# Side-chain replacements in a minibinder against a ubiquitin-like domain

The target was a ubiquitin-like domain-containing protein from Cryptophyceae.

Target sequence: MTQKQYTVKFLFADATTIEQTFQLDITVLGAKQQLISSWPAAKSPAPTPDELKMIYNGKFLENIKTFQDYKVPDGTLVNMHLQPTPSQKSASANTTAAKPISEEGRCCIVS

Starting minibinder: DNYSGQEFVFNFDYVTLVLRRVGKRLLLRLIDKKSGRVLHREIVSSERELRRFMERIKGFLGWSDKDFEYLIDYMAVILRYVRAN

Structure prediction before any mutation:
């Protein structure tokens, strides 16, 4: 086991961040799976790997490639963007809502 | 730290696109990588303005239509967050 690893800070579109480390031979898919396995409760539900977009240096990282393929530096903090796009209920997300609802019971029907 | 702000950096072959939060709006800068000059700068506050800017600069990016649309979708999520907060 090497002592070197990737240290990555992921920025979400809501400006929150998470930080995680990965082994040097990590694939993009492996990194996504690791993120999902320890997914923050505040951002639940956890996406699938196909629902999770990982962005480094303006490139969408492909699951079958490695961080080495994208020349991600090891041994220093790396910034990436992470966009979960859980689409399980997105089919009705357009303009189906009749109006915004501010009642306390708003969450009891949908999820 | 300068990186504590809402700055999103997208690197392309010849240009860098930088997004920074400015209040409830998003400052977009297209920067030439070789010279460091800002080729285009705009503050946008709606998804329509965001798309208009992105369509204007599309020729600098060299991306596929699919990746271009994914980027716009991601930037739109950022804009919605910025507008809401």
């Amino acid at each position: 086991m090497t002592q070197k690893q990737y240290t990555v800070k992921f920025l979400f579109a809501d400006a929150t961040t998470i930080e995680q480390t990965f082994q040097l031979d990590i694939t993009v898919l492996g990194a996504k799976q690791q993120l999902i396995s320890s997914w923050p409760a505040a951002k639940s539900p956890a996406p699938t790997p196909d629902e999770l977009k990982m962005i480094y240096n303006g490139k969408f990282l492909e699951n079958i490639k490695t961080f080495q393929d994208y020349k991600v530096p090891d041994g220093t903090l790396v910034n990436m963007h992470l966009q979960p796009t859980p689409s399980q209920k997105s089919a009705s997300a357009n303009t189906t809502a009749a109006k915004p609802i501010s009642e306390e019971g708003r969450c009891c029907i949908v999820s | 730290d300068n990186y504590s702000g809402q700055e999103f950096v997208f690197n392309f072959d010849y240009v860098t696109l930088v997004l920074r939060r400015v209040g409830k709006r998003l400052l977009l800068r297209l920067i030439d990588k070789k010279s460091g000059r800002v080729l285009h700068r705009e503050i946008v506050s709606s998804e329509r303005e965001l798309r208009r800017f992105m369509e204007r600069i599309k020729g600098f990016l060299g991306w596929s239509d699919k990746d271009f649309e994914y980027l716009i979708d991601y930037m739109a999520v950022i804009l919605r967050y910025v507008r809401a907060n």

All structures and binding effects described here were computed, and none was measured.

## The binder's loop, first strand and second helix

The first candidate put valine in place of Trp63, in a binder loop. The predicted binding outcome, compared with the starting design, was a gain. The start could not be placed reliably on the target, whereas this candidate could, with Val63 just grazing the target's Gly58. So faint a contact suggested that removing the bulky indole mattered more than anything valine added. Val63 was carried forward.

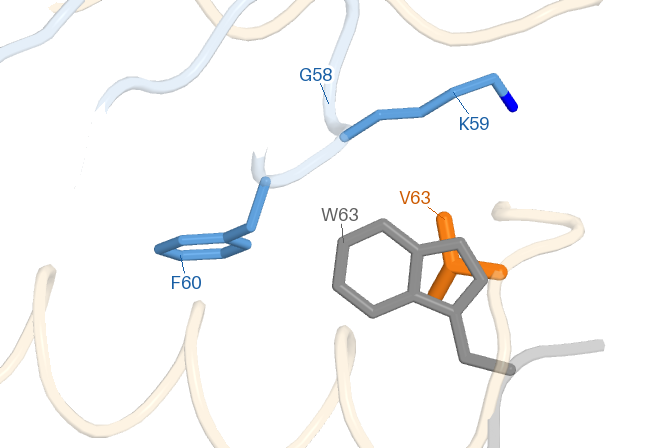
Valine in place of Trp63, with the old side chain in gray, the new one in orange, and target residues Gly58, Lys59 and Phe60 in blue. Throughout, dashed lines are the polar contacts of just the one model drawn; the text goes by what most predictions agree on, which may be fewer bonds.

Threonine in place of Ile78, in the binder's second helix, made predicted binding weaker than in the best design so far. Isoleucine had rested against the target's Ala13, and with threonine the model found no convincing complex. A smaller, more polar side chain was probably a poorer partner for alanine's methyl group. Ile78 stayed.

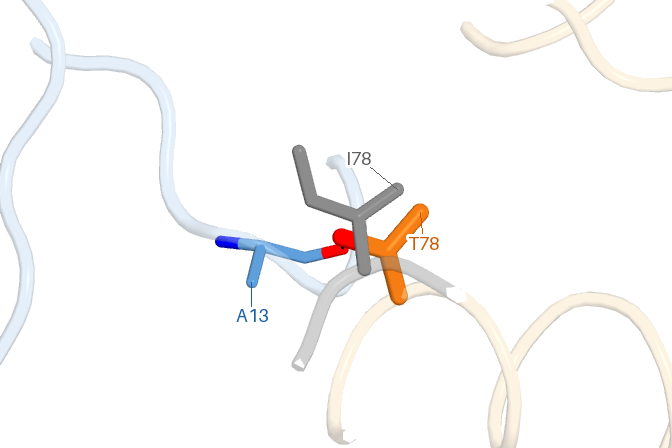
Threonine in place of Ile78, with the target's Ala13.

For binding to the target, proline in place of Val9, in the binder's first strand, was predicted to be highly beneficial. Either residue made a backbone hydrogen bond to the target's His81, so the differences lay elsewhere. The binder's Asn11 and Asp13 gained hydrogen bonds to the target's Asn57, and its Val63 settled against Gly58, although its Phe8 lost contact with His81. Proline restricts the backbone and may have held the strand in a shape that suited the target's loop. This became the best design so far.

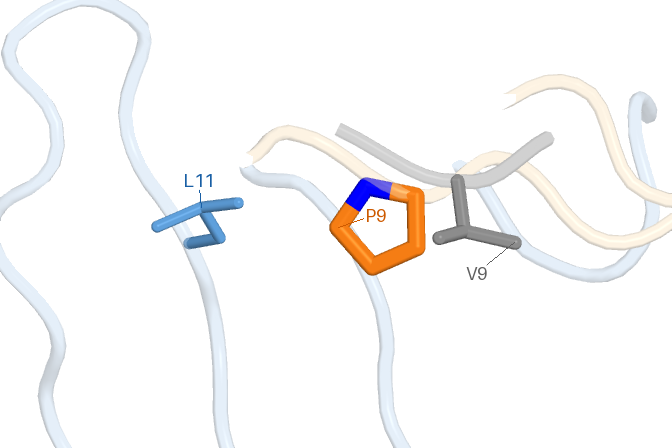
Proline in place of Val9, with the target's Leu11.

Phenylalanine in place of Tyr81, in the second helix, left the design an about equally good binder in the prediction. Tyrosine had leaned on the target's Asp14 and hydrogen-bonded to its backbone. Phenylalanine, which lacks the hydroxyl, kept only the packing, so that bond apparently contributed little. The replacement was not kept.

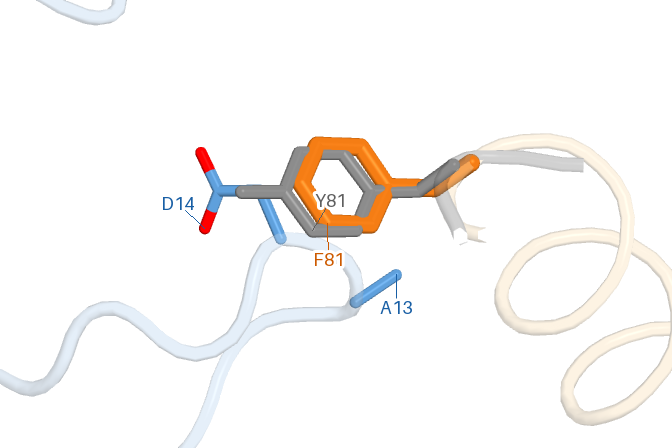
Phenylalanine in place of Tyr81, with the target's Ala13 and Asp14.

## The target loop from Asn57 to Phe60

With tryptophan in place of Asp67, in the binder's second helix, computed binding was much weaker than for the best design so far. Aspartate had sat against the target's Phe60, while the tryptophan candidate had no dependable bound arrangement. Pairing aromatic rings can look attractive, but there may have been no room for an indole here. Asp67 was retained.

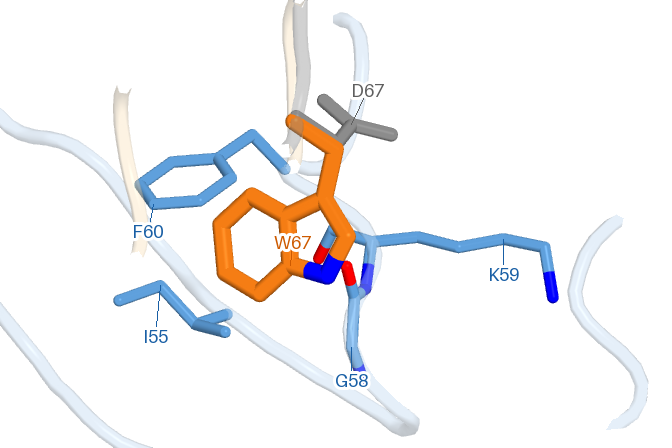
Tryptophan in place of Asp67, overlaid on the earlier design's pose, with the target's Ile55, Gly58, Lys59 and Phe60.

Leucine in place of Asn11, in the binder's first strand, was modelled as a strongly affinity-reducing change. Asparagine had hydrogen-bonded to the target's Asn57, and its backbone had paired with that of Gly58. Leucine only brushed those residues, the binder shifted, and its Gln6 came away from the target's Ala15. A branched hydrocarbon seemed ill suited to this polar spot, though this candidate alone could not show which lost interaction mattered. It was set aside.

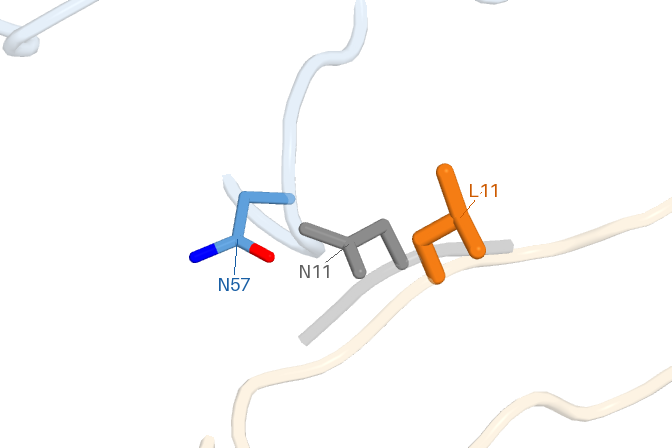
Leucine in place of Asn11, with the target's Asn57.

The predicted outcome for asparagine in place of Val63, in the binder's loop, was a wash against the best design so far. Valine's packing against the target's Gly58 gave way to a hydrogen bond with that residue's backbone, and the binder's Leu71 lost contact with the target's Phe60. Glycine leaves its backbone accessible, which may explain why either a small nonpolar or a small polar neighbor would serve. Val63 remained.

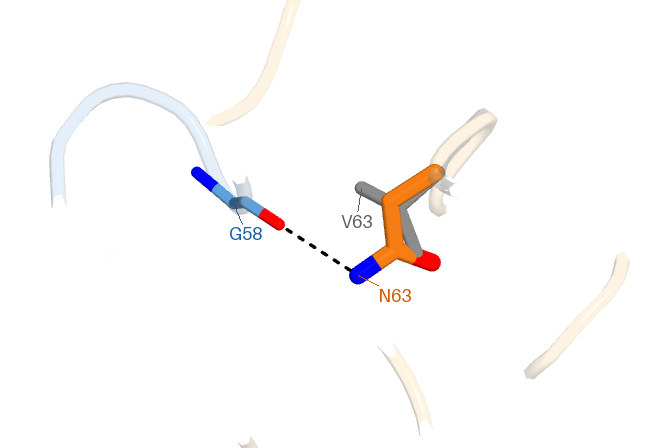
Asparagine in place of Val63, with the old binder overlaid on the new pose and the target's Gly58 shown.

Alanine in place of Leu71, in the second helix, made modelled binding far weaker. Leucine had lain across the target's Gly58 and Phe60, and after it was trimmed to a methyl group the binder had no well-defined position. The likely cause was a gap in the hydrophobic packing against this loop. Leu71 was kept.

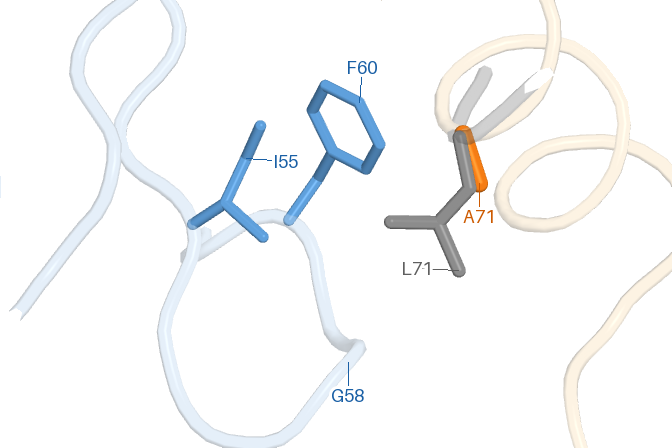
Alanine in place of Leu71, with the target's Ile55, Gly58 and Phe60.

## The target surface around Ala13 and Gln83

For binding to the target, glutamate in place of Val77, further along the second helix, was computed to be beneficial. Like valine, it packed against the target's Ala13, but it also reached Gln83 with a hydrogen bond. The binder's Asp73 gained a bond to Gln83 as well. Glutamate's methylene groups apparently preserved the nonpolar contact while its carboxylate engaged the glutamine amide. Glu77 joined Val63 and Pro9 in the best design so far.

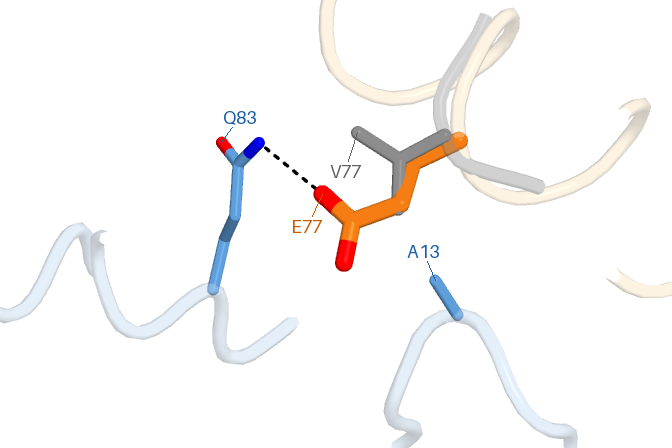
Glutamate in place of Val77, with the target's Ala13 and Gln83.

Phenylalanine in place of the neighboring Ile78 left the design a much weaker predicted binder. The ring still met the target's Ala13, as isoleucine had, but the binder's Gln6 lost its contact with Ala15 and its Asn11 lost the hydrogen bond to Asn57. The larger, flatter side chain may have pushed other parts of the interface out of alignment. Ile78 again stayed.

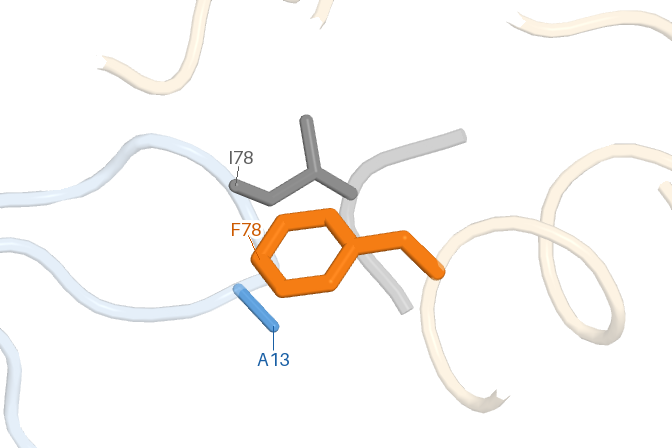
Phenylalanine in place of Ile78, with the target's Ala13.

Expected binding with asparagine in place of Asp73, in the same helix, was about the same as for the best design so far. Aspartate had hydrogen-bonded to the target's Gln83, which asparagine scarcely reached. That bond therefore looked dispensable, suggesting that the earlier gain owed more to Glu77 itself. Asp73 was left as it was.

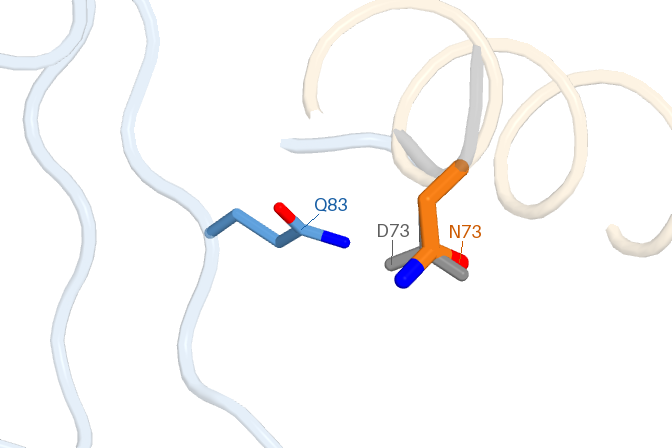
Asparagine in place of Asp73, with the old binder overlaid on the new pose and the target's Gln83 shown.

Arginine in place of Tyr74, also in the second helix, was predicted to be a severely affinity-reducing change. Tyrosine had nestled among the target's Ala13, Ile55, His81 and Gln83, hydrogen-bonding to His81 and to the backbone of Leu11 and Ala13. With arginine, no trustworthy complex emerged. Arginine can donate hydrogen bonds, but its flexible, charged side chain presumably could not replace a rigid ring tipped with a hydroxyl in this partly nonpolar site. Tyr74 was retained.

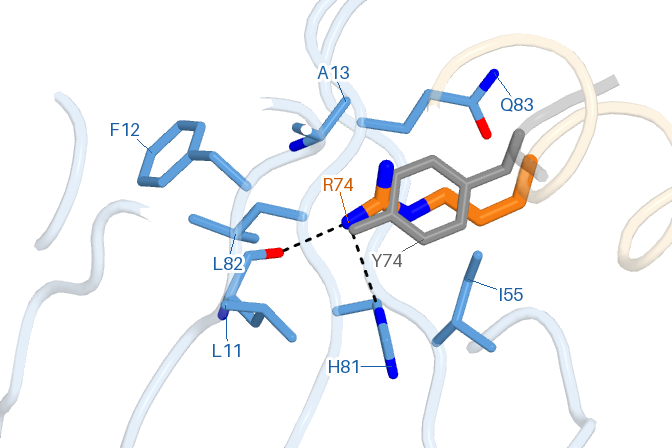
Arginine in place of Tyr74, with target residues including Leu11, Ala13, Ile55, His81 and Gln83.

The computed outcome for tyrosine in place of Glu77, relative to the best design so far, was a large loss. Contact with the target's Ala13 survived, but neither position 77 nor the binder's Asp73 still bonded to Gln83. The binder's Tyr74 also lost its hydrogen bond to the backbone of the target's Leu11. The bulky ring thus seemed both to forfeit glutamate's polar contact and to disturb Tyr74, a helical turn away. Glu77 stayed.

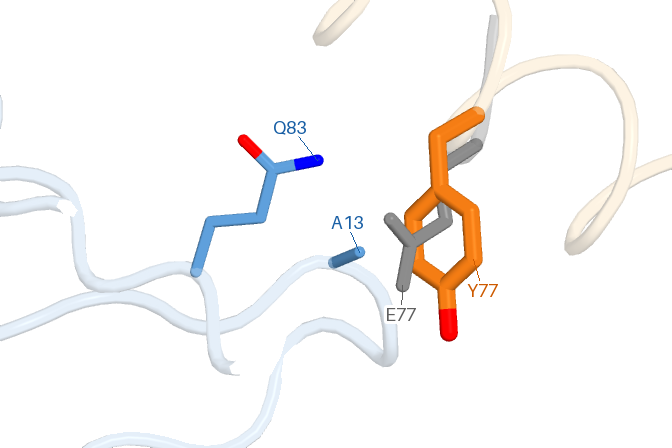
Tyrosine in place of Glu77, with the target's Ala13 and Gln83.

## The target loops at Gly58 and Asp14

Glutamate in place of Asn11, in the binder's first strand, made no appreciable difference to predicted binding. The hydrogen bond to the target's Asn57 disappeared, as did the one from the binder's Asp73 to the target's Gln83, but the backbone pairing with Gly58 held. Set beside the leucine result, this pointed to the backbone pairing as the more important interaction at position 11. The replacement was not adopted.

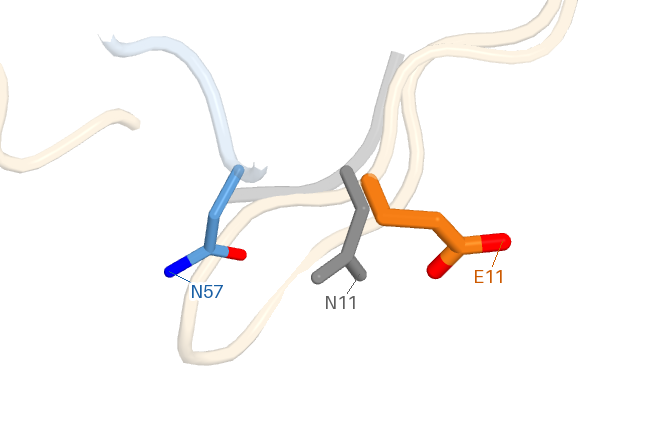
Glutamate in place of Asn11, with the target's Asn57.

For binding to the target, phenylalanine in place of Leu71, in the second helix, was modelled as very harmful. Where leucine had covered the target's Gly58 and Phe60, the ring made only glancing contact with Phe60. The binder's Tyr3 met the target's Ala15 while its Gln6 and Phe8 left that residue, and its Pro9 lost the backbone bond to His81. Being hydrophobic was apparently not enough without the right shape. Leu71 remained.

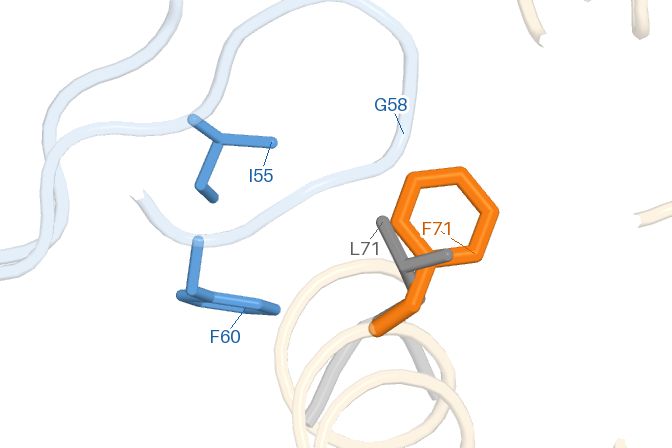
Phenylalanine in place of Leu71, with the target's Ile55, Gly58 and Phe60.

Phenylalanine in place of Tyr81, now tried in the helix carrying Glu77, left a binder predicted to be about as good as the best design so far. In this background tyrosine simply rested against the target's Asp14, and phenylalanine did likewise. The hydroxyl again appeared unnecessary, but removing it offered no advantage, and Tyr81 stayed.

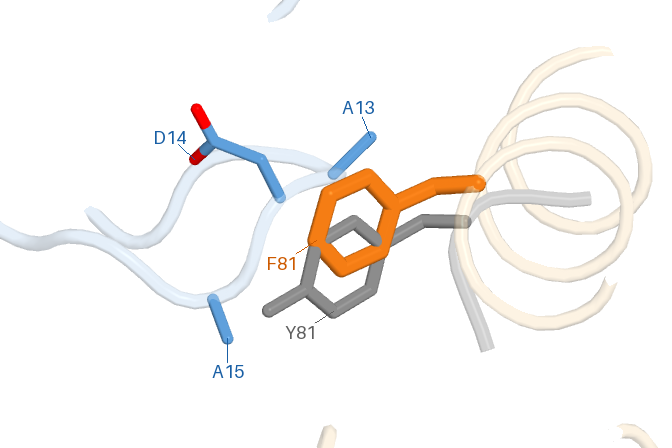
Phenylalanine in place of Tyr81, with the target's Ala13, Asp14 and Ala15.

With serine in place of Asn11, in the first strand, computed binding was essentially the same. The binder shifted and gave up this position's hydrogen bond to the target's Asn57, yet kept the backbone pairing with Gly58. Serine and glutamate differ in size and charge, so what they shared, polarity and an intact backbone bond, probably separated them from leucine. Asn11 was kept.

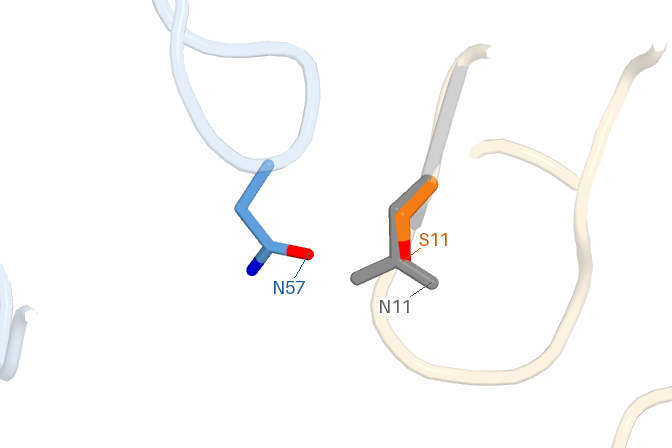
Serine in place of Asn11, with the old binder overlaid on the new pose and the target's Asn57 shown.

Proline in place of Leu71 was a sharply affinity-reducing change in the prediction. Leucine had fitted against the target's Gly58 and Phe60, whereas the proline candidate could not be positioned with any certainty. Proline lacks both leucine's reach and the backbone amide hydrogen that a helix relies on, so it may have distorted the second helix as well as removing packing. It was not carried forward.

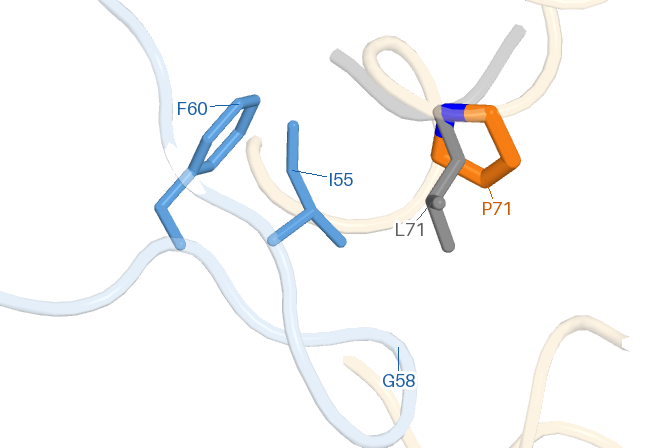
Proline in place of Leu71, with the target's Ile55, Gly58 and Phe60.

The predicted outcome for glutamate in place of Asp67, in the same helix, was a large loss against the best design so far. Glutamate kept aspartate's contact with the target's Phe60 and added packing against Lys59, to which the binder's Gly62 also formed a backbone hydrogen bond. These contacts did not explain the result. Asp67 stayed.

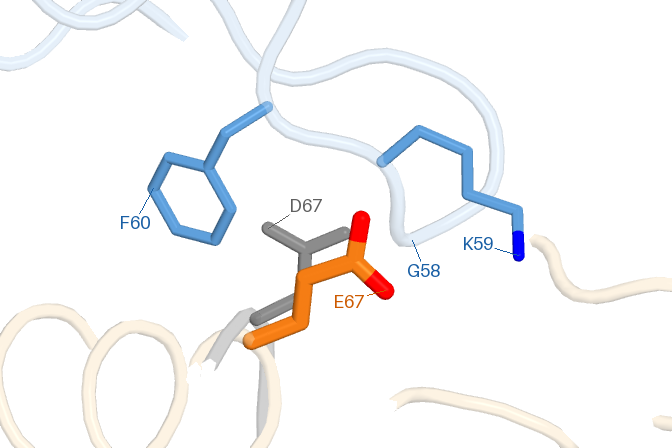
Glutamate in place of Asp67, with the target's Gly58, Lys59 and Phe60.

## The interface as a whole

The best design overall carried valine in place of Trp63, proline in place of Val9 and glutamate in place of Val77. It was predicted to bind far better than the start, and its interface was modelled with confidence.

Final sequence: DNYSGQEFPFNFDYVTLVLRRVGKRLLLRLIDKKSGRVLHREIVSSERELRRFMERIKGFLGVSDKDFEYLIDYMAEILRYVRAN

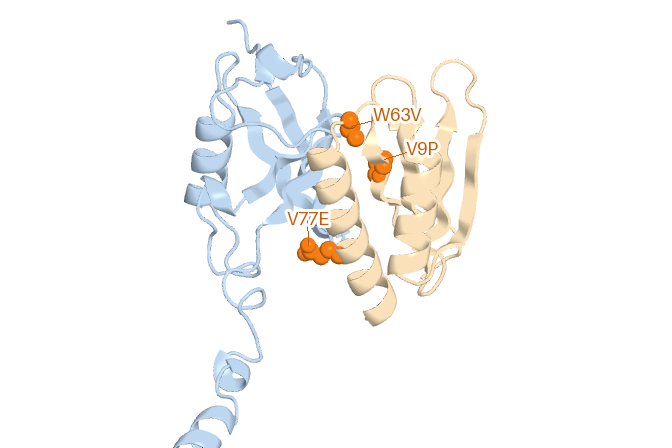
The whole final complex, with the target in pale blue, the binder in pale orange and the side chains that differ from the start as orange spheres.

The predictions favored a binder whose second helix carried closely fitted side chains. Tyr74 supplied an aromatic ring and hydrogen bonds between the target's Ala13 and His81. Medium-sized aliphatic residues did best at binder positions 71 and 78, with leucine against the target's Gly58 and Phe60 and isoleucine against Ala13. Position 77 favored a glutamate that could reach the target's Gln83, while position 67 favored the short aspartate over both larger residues tried.

On the binder's first strand, the predictions favored proline at position 9 and a polar residue at 11 that preserved backbone pairing with the target's Gly58. Loop position 63 suited a modest side chain such as valine or asparagine, and the charge of Asp73 and the hydroxyl of Tyr81 appeared optional. The choices to avoid, by these predictions, were tryptophan at 63 or 67, glutamate at 67, aromatic rings at 71, 77 or 78, alanine or proline at 71, threonine at 78, arginine at 74 and leucine at 11.